Side-chain replacements in a nanobody against an archaeal PRC-barrel domain-containing protein

The target was a PRC-barrel domain-containing protein from Archaea: MAKDEPIKSKALFNKVVITNKGYRLGDVDNIIFVVQTGELIKLVLTNQSAYAINLDLEKENGKSVIPYNTIINVGDYIIVDEQKLKEKIF

The starting nanobody, numbered sequentially along its chain, was: EVQLVESGGGLVQPGGSLRLSCAASGRTSSIYRTGWFRQAPGQEREFVALINLGTSFTDYSDSAKGRFTISRDNAKNTVYLQMNSLKPEDTGVYFCAAKDPFSPTPAYWGQGTQVTVSS

Folding the sequences together gives this model.
């Protein structure tokens, strides 16, 4: 895949979200973005792990969310910076 | 509002131990998450440890795992950070933060306590 090719938003759905230490957080259920700019701001999770539940992440409409700026990489998995995630919940 | 006061910092040799305290006062029944952060000169403030007081869930940064322990004493409205096997790279100002995870309001922060690890 050419590195400058855009990724369709549908390709993000159902990807497994894990931390850079290998802990599963959940699966992508939805995305939240600013319509005017196209800026992605949050991923919405489903099927949360016990670890994600224990962190008591921020909620949108009852579902846990991950700030986009904690994402390190999007491939077969979505990789999140665990330390940054733990900082962002303060 | 909530006020947080850190104490227990000081000068210690490498391999030594310190116990930091974060005493909370004011409207403390509204906070369920407490954390420790640290900041060395010229560095960004970084996460060290957290405890969710309702569940007693704890978690740590990579640098803290296995050496530091966060704990609480609800009777004293105090959260502790036991720091063992201290290294020079642990030097910095240590801050506690308290958060109501059910509220969008910012966390409360203490003034900090200095920890210096030096031979």
């Amino acid at each position: 895949m050419a590195k400058d090719e855009p990724i369709k938003s549908k390709a993000l759905f159902n990807k497994v979200v894990i931390t850079n230490k290998g802990y599963r957080l959940g699966d992508v259920d939805n995305i939240i973005f600013v319509v005017q700019t196209g800026e992605l701001i949050k991923l919405v999770l489903t099927n949360q792990s016990a670890y994600a539940i224990n962190l008591d992440l921020e909620k949108e409409n009852g579902k846990s969310v991950i700030p986009y700026n904690t994402i390190i990489n999007v491939g077969d998995y979505i990789i999140v910076d665990e330390q940054k995630l733990k900082e962002k919940i303060f | 509002e909530v006020q947080l006061v850190e104490s227990g910092g000081g000068l210690v040799q490498p391999g030594g131990s310190l116990r930091l305290s974060c005493a909370a006062s004011g409207r403390t029944s509204s906070i369920y998450r407490t954390g420790w952060f640290r900041q060395a000169p010229g560095q960004e403030r970084e996460f060290v440890a957290l405890i969710n007081l309702g569940t007693s869930f704890t978690d740590y940064s990579d640098s803290a795992k296995g050496r530091f322990t966060i704990s609480r004493d609800n009777a004293k409205n105090t959260v502790y950070l036991q720091m063992n096997s201290l290294k020079p790279e642990d030097t910095g100002v240590y801050f506690c933060a308290a958060k109501d995870p059910f509220s969008p309001t910012p966390a409360y922060w203490g003034q900090g306590t200095q920890v210096t690890v030096s031979s």

All structures and binding outcomes here are predictions, with no experimental measurements behind them.

The first design made the replacement S103G in the binder's CDR3, and it amounted to a predicted upgrade to binding. Neither serine nor glycine made a steady contact with the target, so the contacts did not explain the gain. Glycine allows backbone angles that other residues resist, which may have suited this loop. G103 was carried forward.

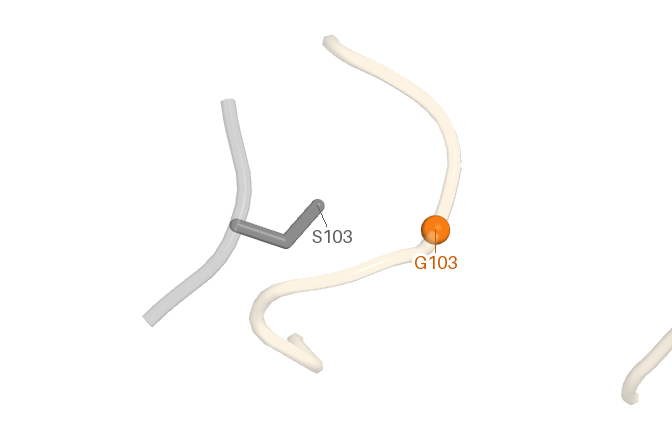
S103G with the old binder laid onto the new pose, the old side chain gray and the new orange; target residues, blue in other close-ups, are too distant to be drawn. The close-ups each come from a single predicted structure, whose polar contacts are dashed; only those that persist from model to model count as bonds in the text.

With R33L in CDR1 and D100P and P104N in CDR3, the predicted strength of binding grew. R33 had hydrogen-bonded to the backbone of target L55, D56 and I89 and leaned on I89 and F90; leucine kept only the F90 contact. P100 grazed target D56, and N104 found a hydrogen bond to the backbone of target K59. Elsewhere, binder Y32 and the backbone of binder F102 engaged target D56, and binder T55 bonded to target N54, although CDR2 gave up some contact with target L55 and K86. The new interactions apparently outweighed the losses, but no single replacement could be credited. All three were kept.

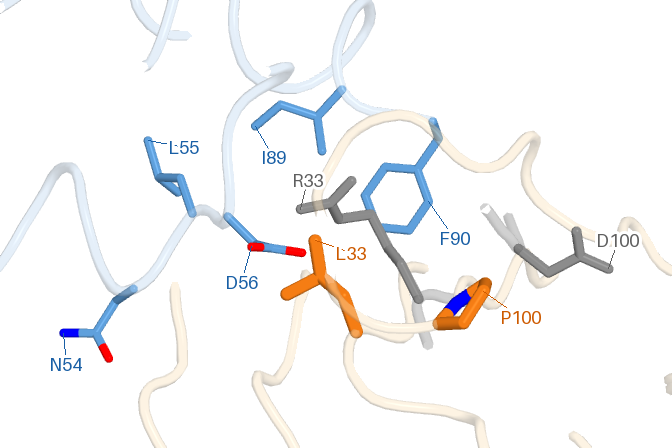
R33L and D100P with target N54, L55, D56, I89 and F90.

The next design combined P100T with G103S, and the computed verdict was that it destabilized binding. Threonine brushed target D56 much as proline had. In the best design so far, however, the backbones of binder F102 and G103 were hydrogen-bonded to D56, and these bonds now disappeared. The pair probably changed the shape of CDR3, and neither replacement was kept.

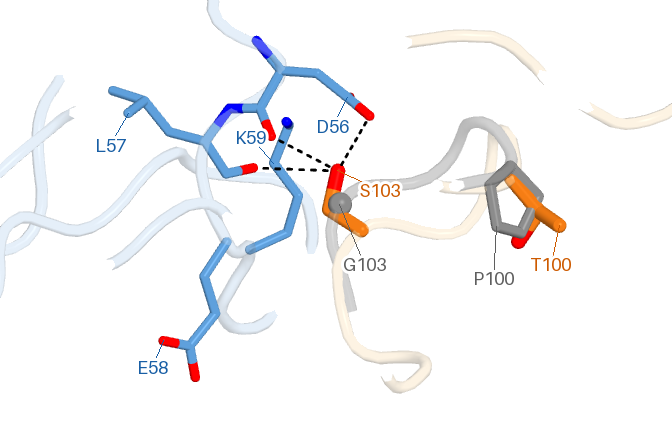
G103S and P100T with target D56, L57, E58 and K59.

After L33F in CDR1, predicted affinity for the target was greatly reduced. The ring kept leucine's contact with target F90 and also reached L55 and D56, but binder Y32 and the backbone of binder G103 lost their hold on D56. The extra bulk seemed to displace interactions worth more than those it added, so L33 stayed.

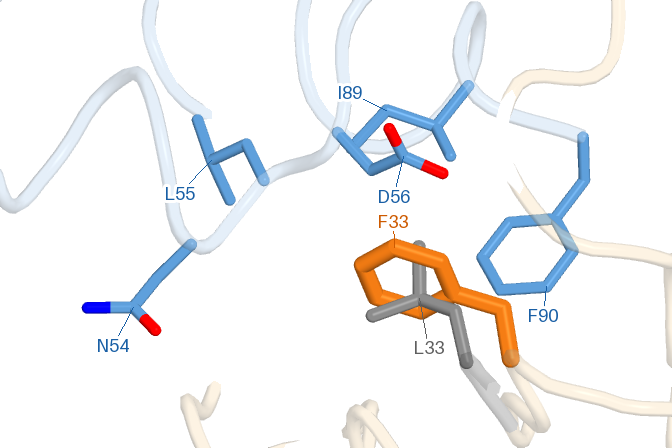
L33F among target N54, L55, D56, I89 and F90.

Together, N52T and F57L in CDR2 and P100K in CDR3 were predicted to leave the nanobody binding far less tightly. N52 had hydrogen-bonded to the backbone of target N54, F57 had rested against target Y51 and N54, and P100 had skimmed target D56. The variant could not be placed reliably on the target, so its contacts were unknown and the loss could not be assigned to any one replacement. All three were dropped.

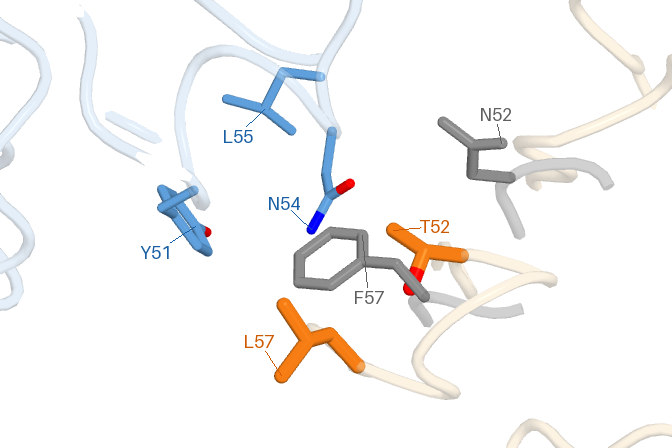
F57L and N52T with target Y51, N54 and L55.

The D59L variant's modelled affinity sank far below that of the best design so far. This CDR2 aspartate had made a hydrogen bond to target Y51 and a salt bridge with target K86, despite lying near the like charge of target E82. Leucine touched Y51 and K86 but could supply neither polar interaction, and binder L50 also lost contact with K86. Any relief of repulsion was apparently poor compensation, and D59 was retained.

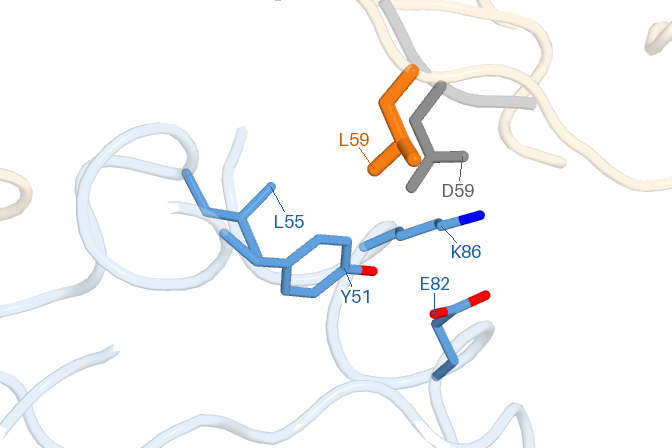
D59L with target Y51, L55, E82 and K86.

The CDR1 pair Y32L and T34V could be thought of as roughly neutral for predicted binding. Leucine lay against target D56 as tyrosine had, and valine, like threonine, only grazed target F90. This suggested that the contact from position 32 needed neither an aromatic ring nor a hydroxyl. With no clear gain, Y32 and T34 remained.

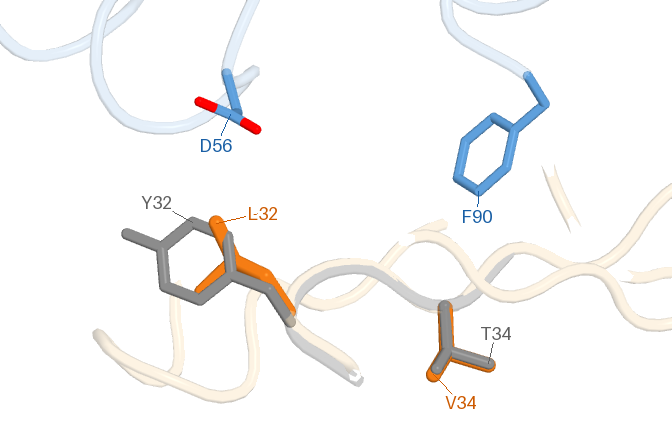
Y32L and T34V with target D56 and F90.

For the G103D variant, the expected strength of binding shrank. Aspartate made no steady contact, and the backbone hydrogen bonds from binder positions 102 and 103 to target D56 were lost. A new bond from binder K99 to the D56 backbone did not make up for them. A side chain here may have disfavored the loop conformation that glycine allowed, perhaps with added repulsion between the aspartates. G103 stayed.

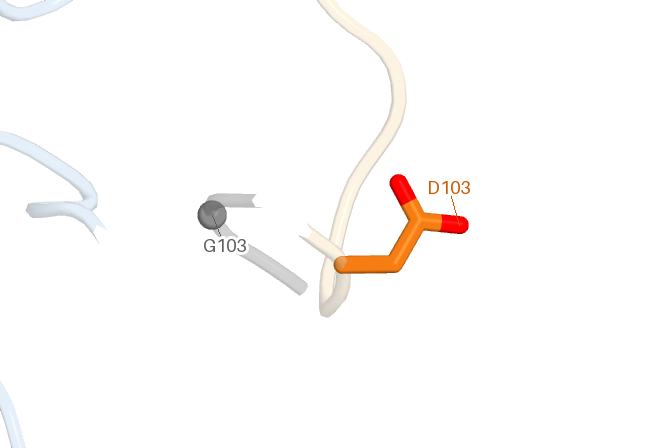
G103D with the old binder laid onto the new pose and no target residue near enough to be drawn.

Another CDR3 design paired P101R with F102G, and the prediction judged it stabilizing for binding. Arginine only brushed target D56, as proline had, and glycine preserved the backbone hydrogen bond to it, so the contacts offered no clear explanation. A more pliable loop or a positive charge near the acidic D56 might have helped, but the replacements were not tested separately. Both entered the best design so far.

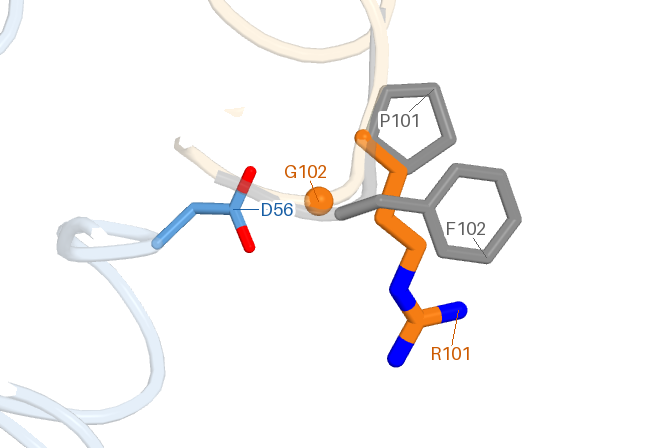
F102G and P101R with target D56.

Computed affinity after L33F in CDR1 and T55S in CDR2 was sharply reduced. Serine preserved threonine's hydrogen bond to target N54. Phenylalanine again spread across target L55, D56 and F90, and the backbone of binder G103 again lost its bond to D56. Since L33F alone had produced a similar fall, the ring was the likelier cause. Neither replacement was kept.

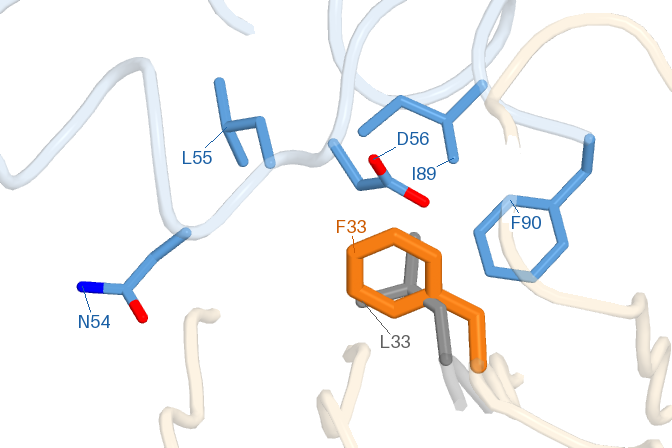
L33F with target N54, L55, D56, I89 and F90.

Y32K in CDR1, with G102D and N104S in CDR3, left the nanobody binding less tightly in the prediction. K32 stayed against target D56 and added a salt bridge, while binder K99 gained a salt bridge to D56 and a hydrogen bond to its backbone. But binder positions 102 and 103 lost their backbone bonds to D56, and the shorter S104 no longer held the backbone of target K59. Charge pairing seemed an inadequate substitute for the loop's hydrogen bonds, and the design was set aside.

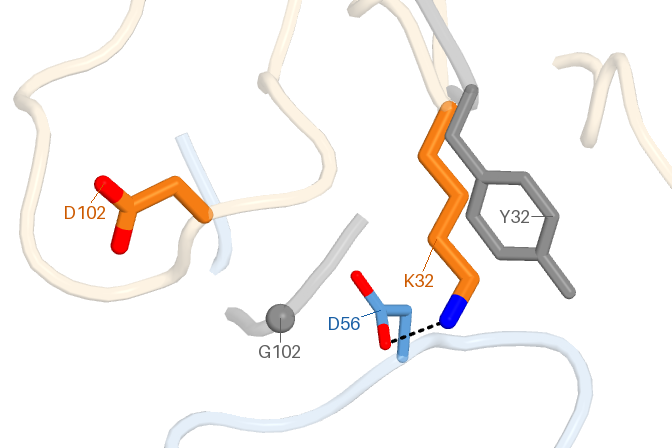
Y32K and G102D with target D56.

With T55D in CDR2 and R101K in CDR3, predicted affinity fell far below that of the best design so far. Lysine kept arginine's charge and its glancing contact with target D56. Aspartate lost threonine's hydrogen bond to target N54, and the backbone of binder Y60 lost its bond to target K86. Exchanging a hydroxyl for a carboxylate, which cannot normally donate a hydrogen bond, looked the more disruptive change, though it was not isolated. T55 and R101 stayed.

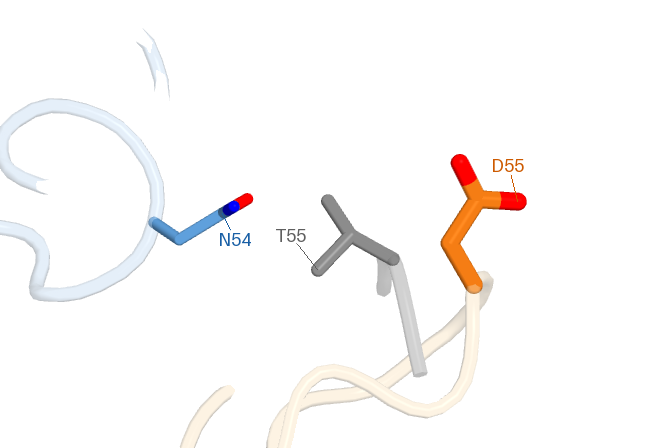
T55D with target N54.

L33I in CDR1 was best regarded as neutral for predicted binding. Isoleucine maintained the contact with target F90 and also reached L55. Unlike phenylalanine, it did not press on target D56, which fitted the idea that this site had room for a medium aliphatic side chain of either shape. L33 was retained.

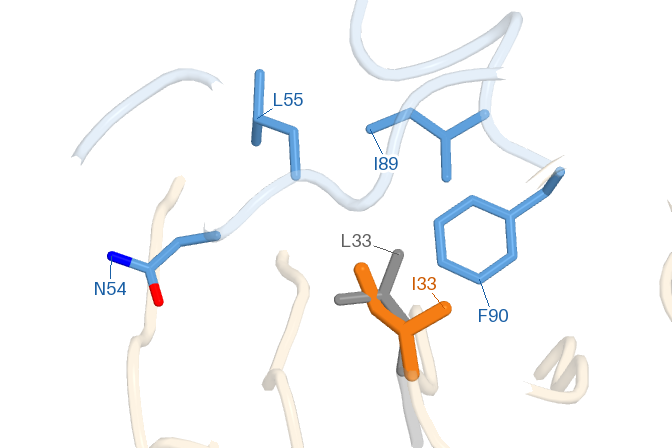
L33I with target N54, L55, I89 and F90.

For the variant carrying Y32W, F57N and R101T, one in each CDR, the modelled strength of binding shrank greatly. Tryptophan lost the steady contact with target D56, while T101 settled against that residue. N57 touched and hydrogen-bonded to target N54 but gave up phenylalanine's contact with target Y51, and the backbone of binder Y60 let go of target K86. Lost packing in CDR1 or CDR2 could have contributed, and none of the replacements went forward.

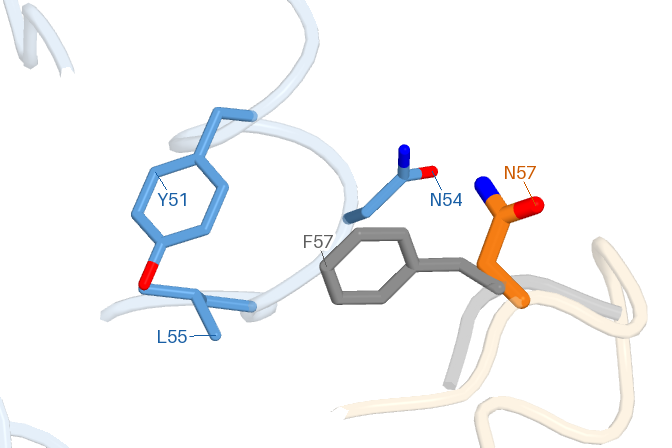
F57N with target Y51, N54 and L55.

On L50Y in CDR2 with A107L in CDR3, the computed verdict was strongly destabilizing for binding. Both larger side chains still met target F90, but position 50 exchanged its contact with target K86 for one with L55, and the binder's framework W109 lost contact with F90. Crowding around F90 was a plausible cause, from either replacement or both. L50 and A107 remained.

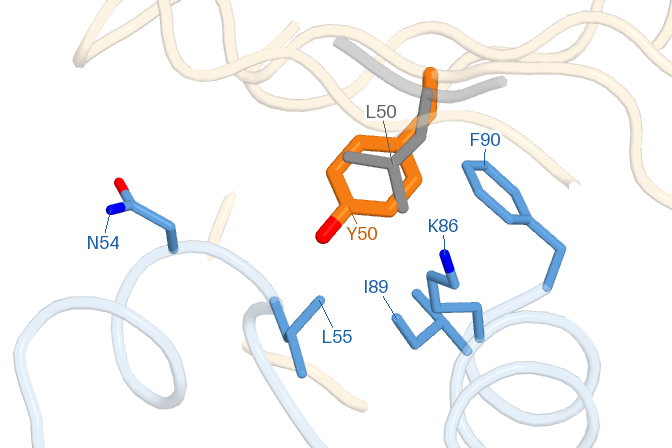
L50Y with target N54, L55, K86, I89 and F90.

After T34S in CDR1 and G103F in CDR3, expected affinity for the target was reduced. Serine grazed target F90 just as threonine had. F103 lost glycine's backbone bond to target D56 and merely brushed K59, while binder N104 gave up its bond to the K59 backbone and lay against target E58. As with serine and aspartate, a side chain at 103 appeared to unsettle the loop, and the pair was dropped.

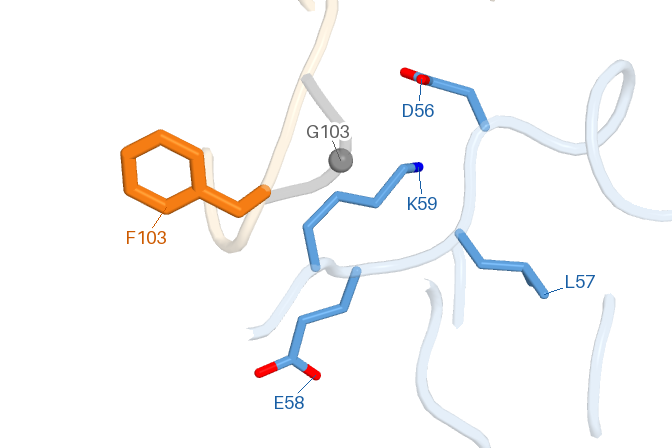
G103F with target D56, L57, E58 and K59.

The best design overall therefore carried R33L, D100P, P101R, F102G, S103G and P104N. It was predicted to bind far better than the starting nanobody, and its interface was modelled with confidence.

Its sequence was: EVQLVESGGGLVQPGGSLRLSCAASGRTSSIYLTGWFRQAPGQEREFVALINLGTSFTDYSDSAKGRFTISRDNAKNTVYLQMNSLKPEDTGVYFCAAKPRGGNTPAYWGQGTQVTVSS

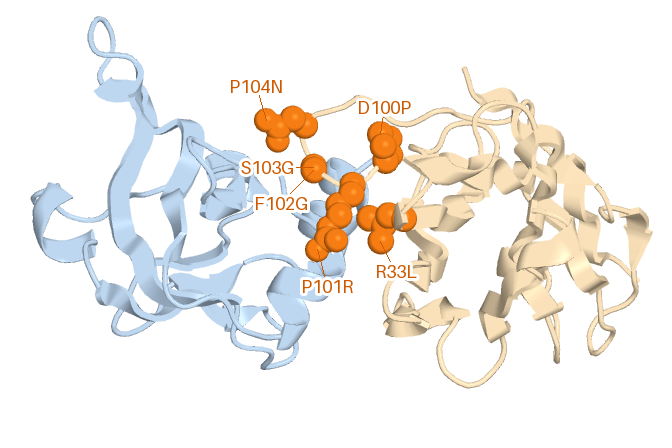
The whole final complex, with the target pale blue, the binder pale orange and the side chains that differ from the start as orange spheres.

Against this target, the predictions favored a close, largely nonpolar fit around its F90, supplied by binder L33, F37, L50, A97, K99, A107 and W109. Position 33 suited leucine or isoleucine, whereas phenylalanine there, or enlarging positions 50 and 107 together, was strongly disfavored.

At target D56, they favored hydrogen bonds from the CDR3 backbone, with glycines at binder 102 and 103 and the adjacent N104 reaching the backbone of target K59. The case was firmest for G103, since every design that replaced it fared worse. Binder position 32 could rest against D56 as either tyrosine or leucine.

Along the target's helices, they favored binder D59 for its polar bonds to target Y51 and K86. Combined replacements also pointed, less directly, to a small hydroxyl side chain at binder 55 for target N54 and an aromatic ring at binder 57 for target Y51. The framework added contacts that were never varied: binder F47 with target Q83, K86 and E87, the binder Y60 backbone with K86, and binder D62 with target K21. On these predictions, the things to avoid were extra bulk around target F90, a nonpolar substitute for binder D59, and new salt bridges gained at the expense of the CDR3 backbone's hold on target D56.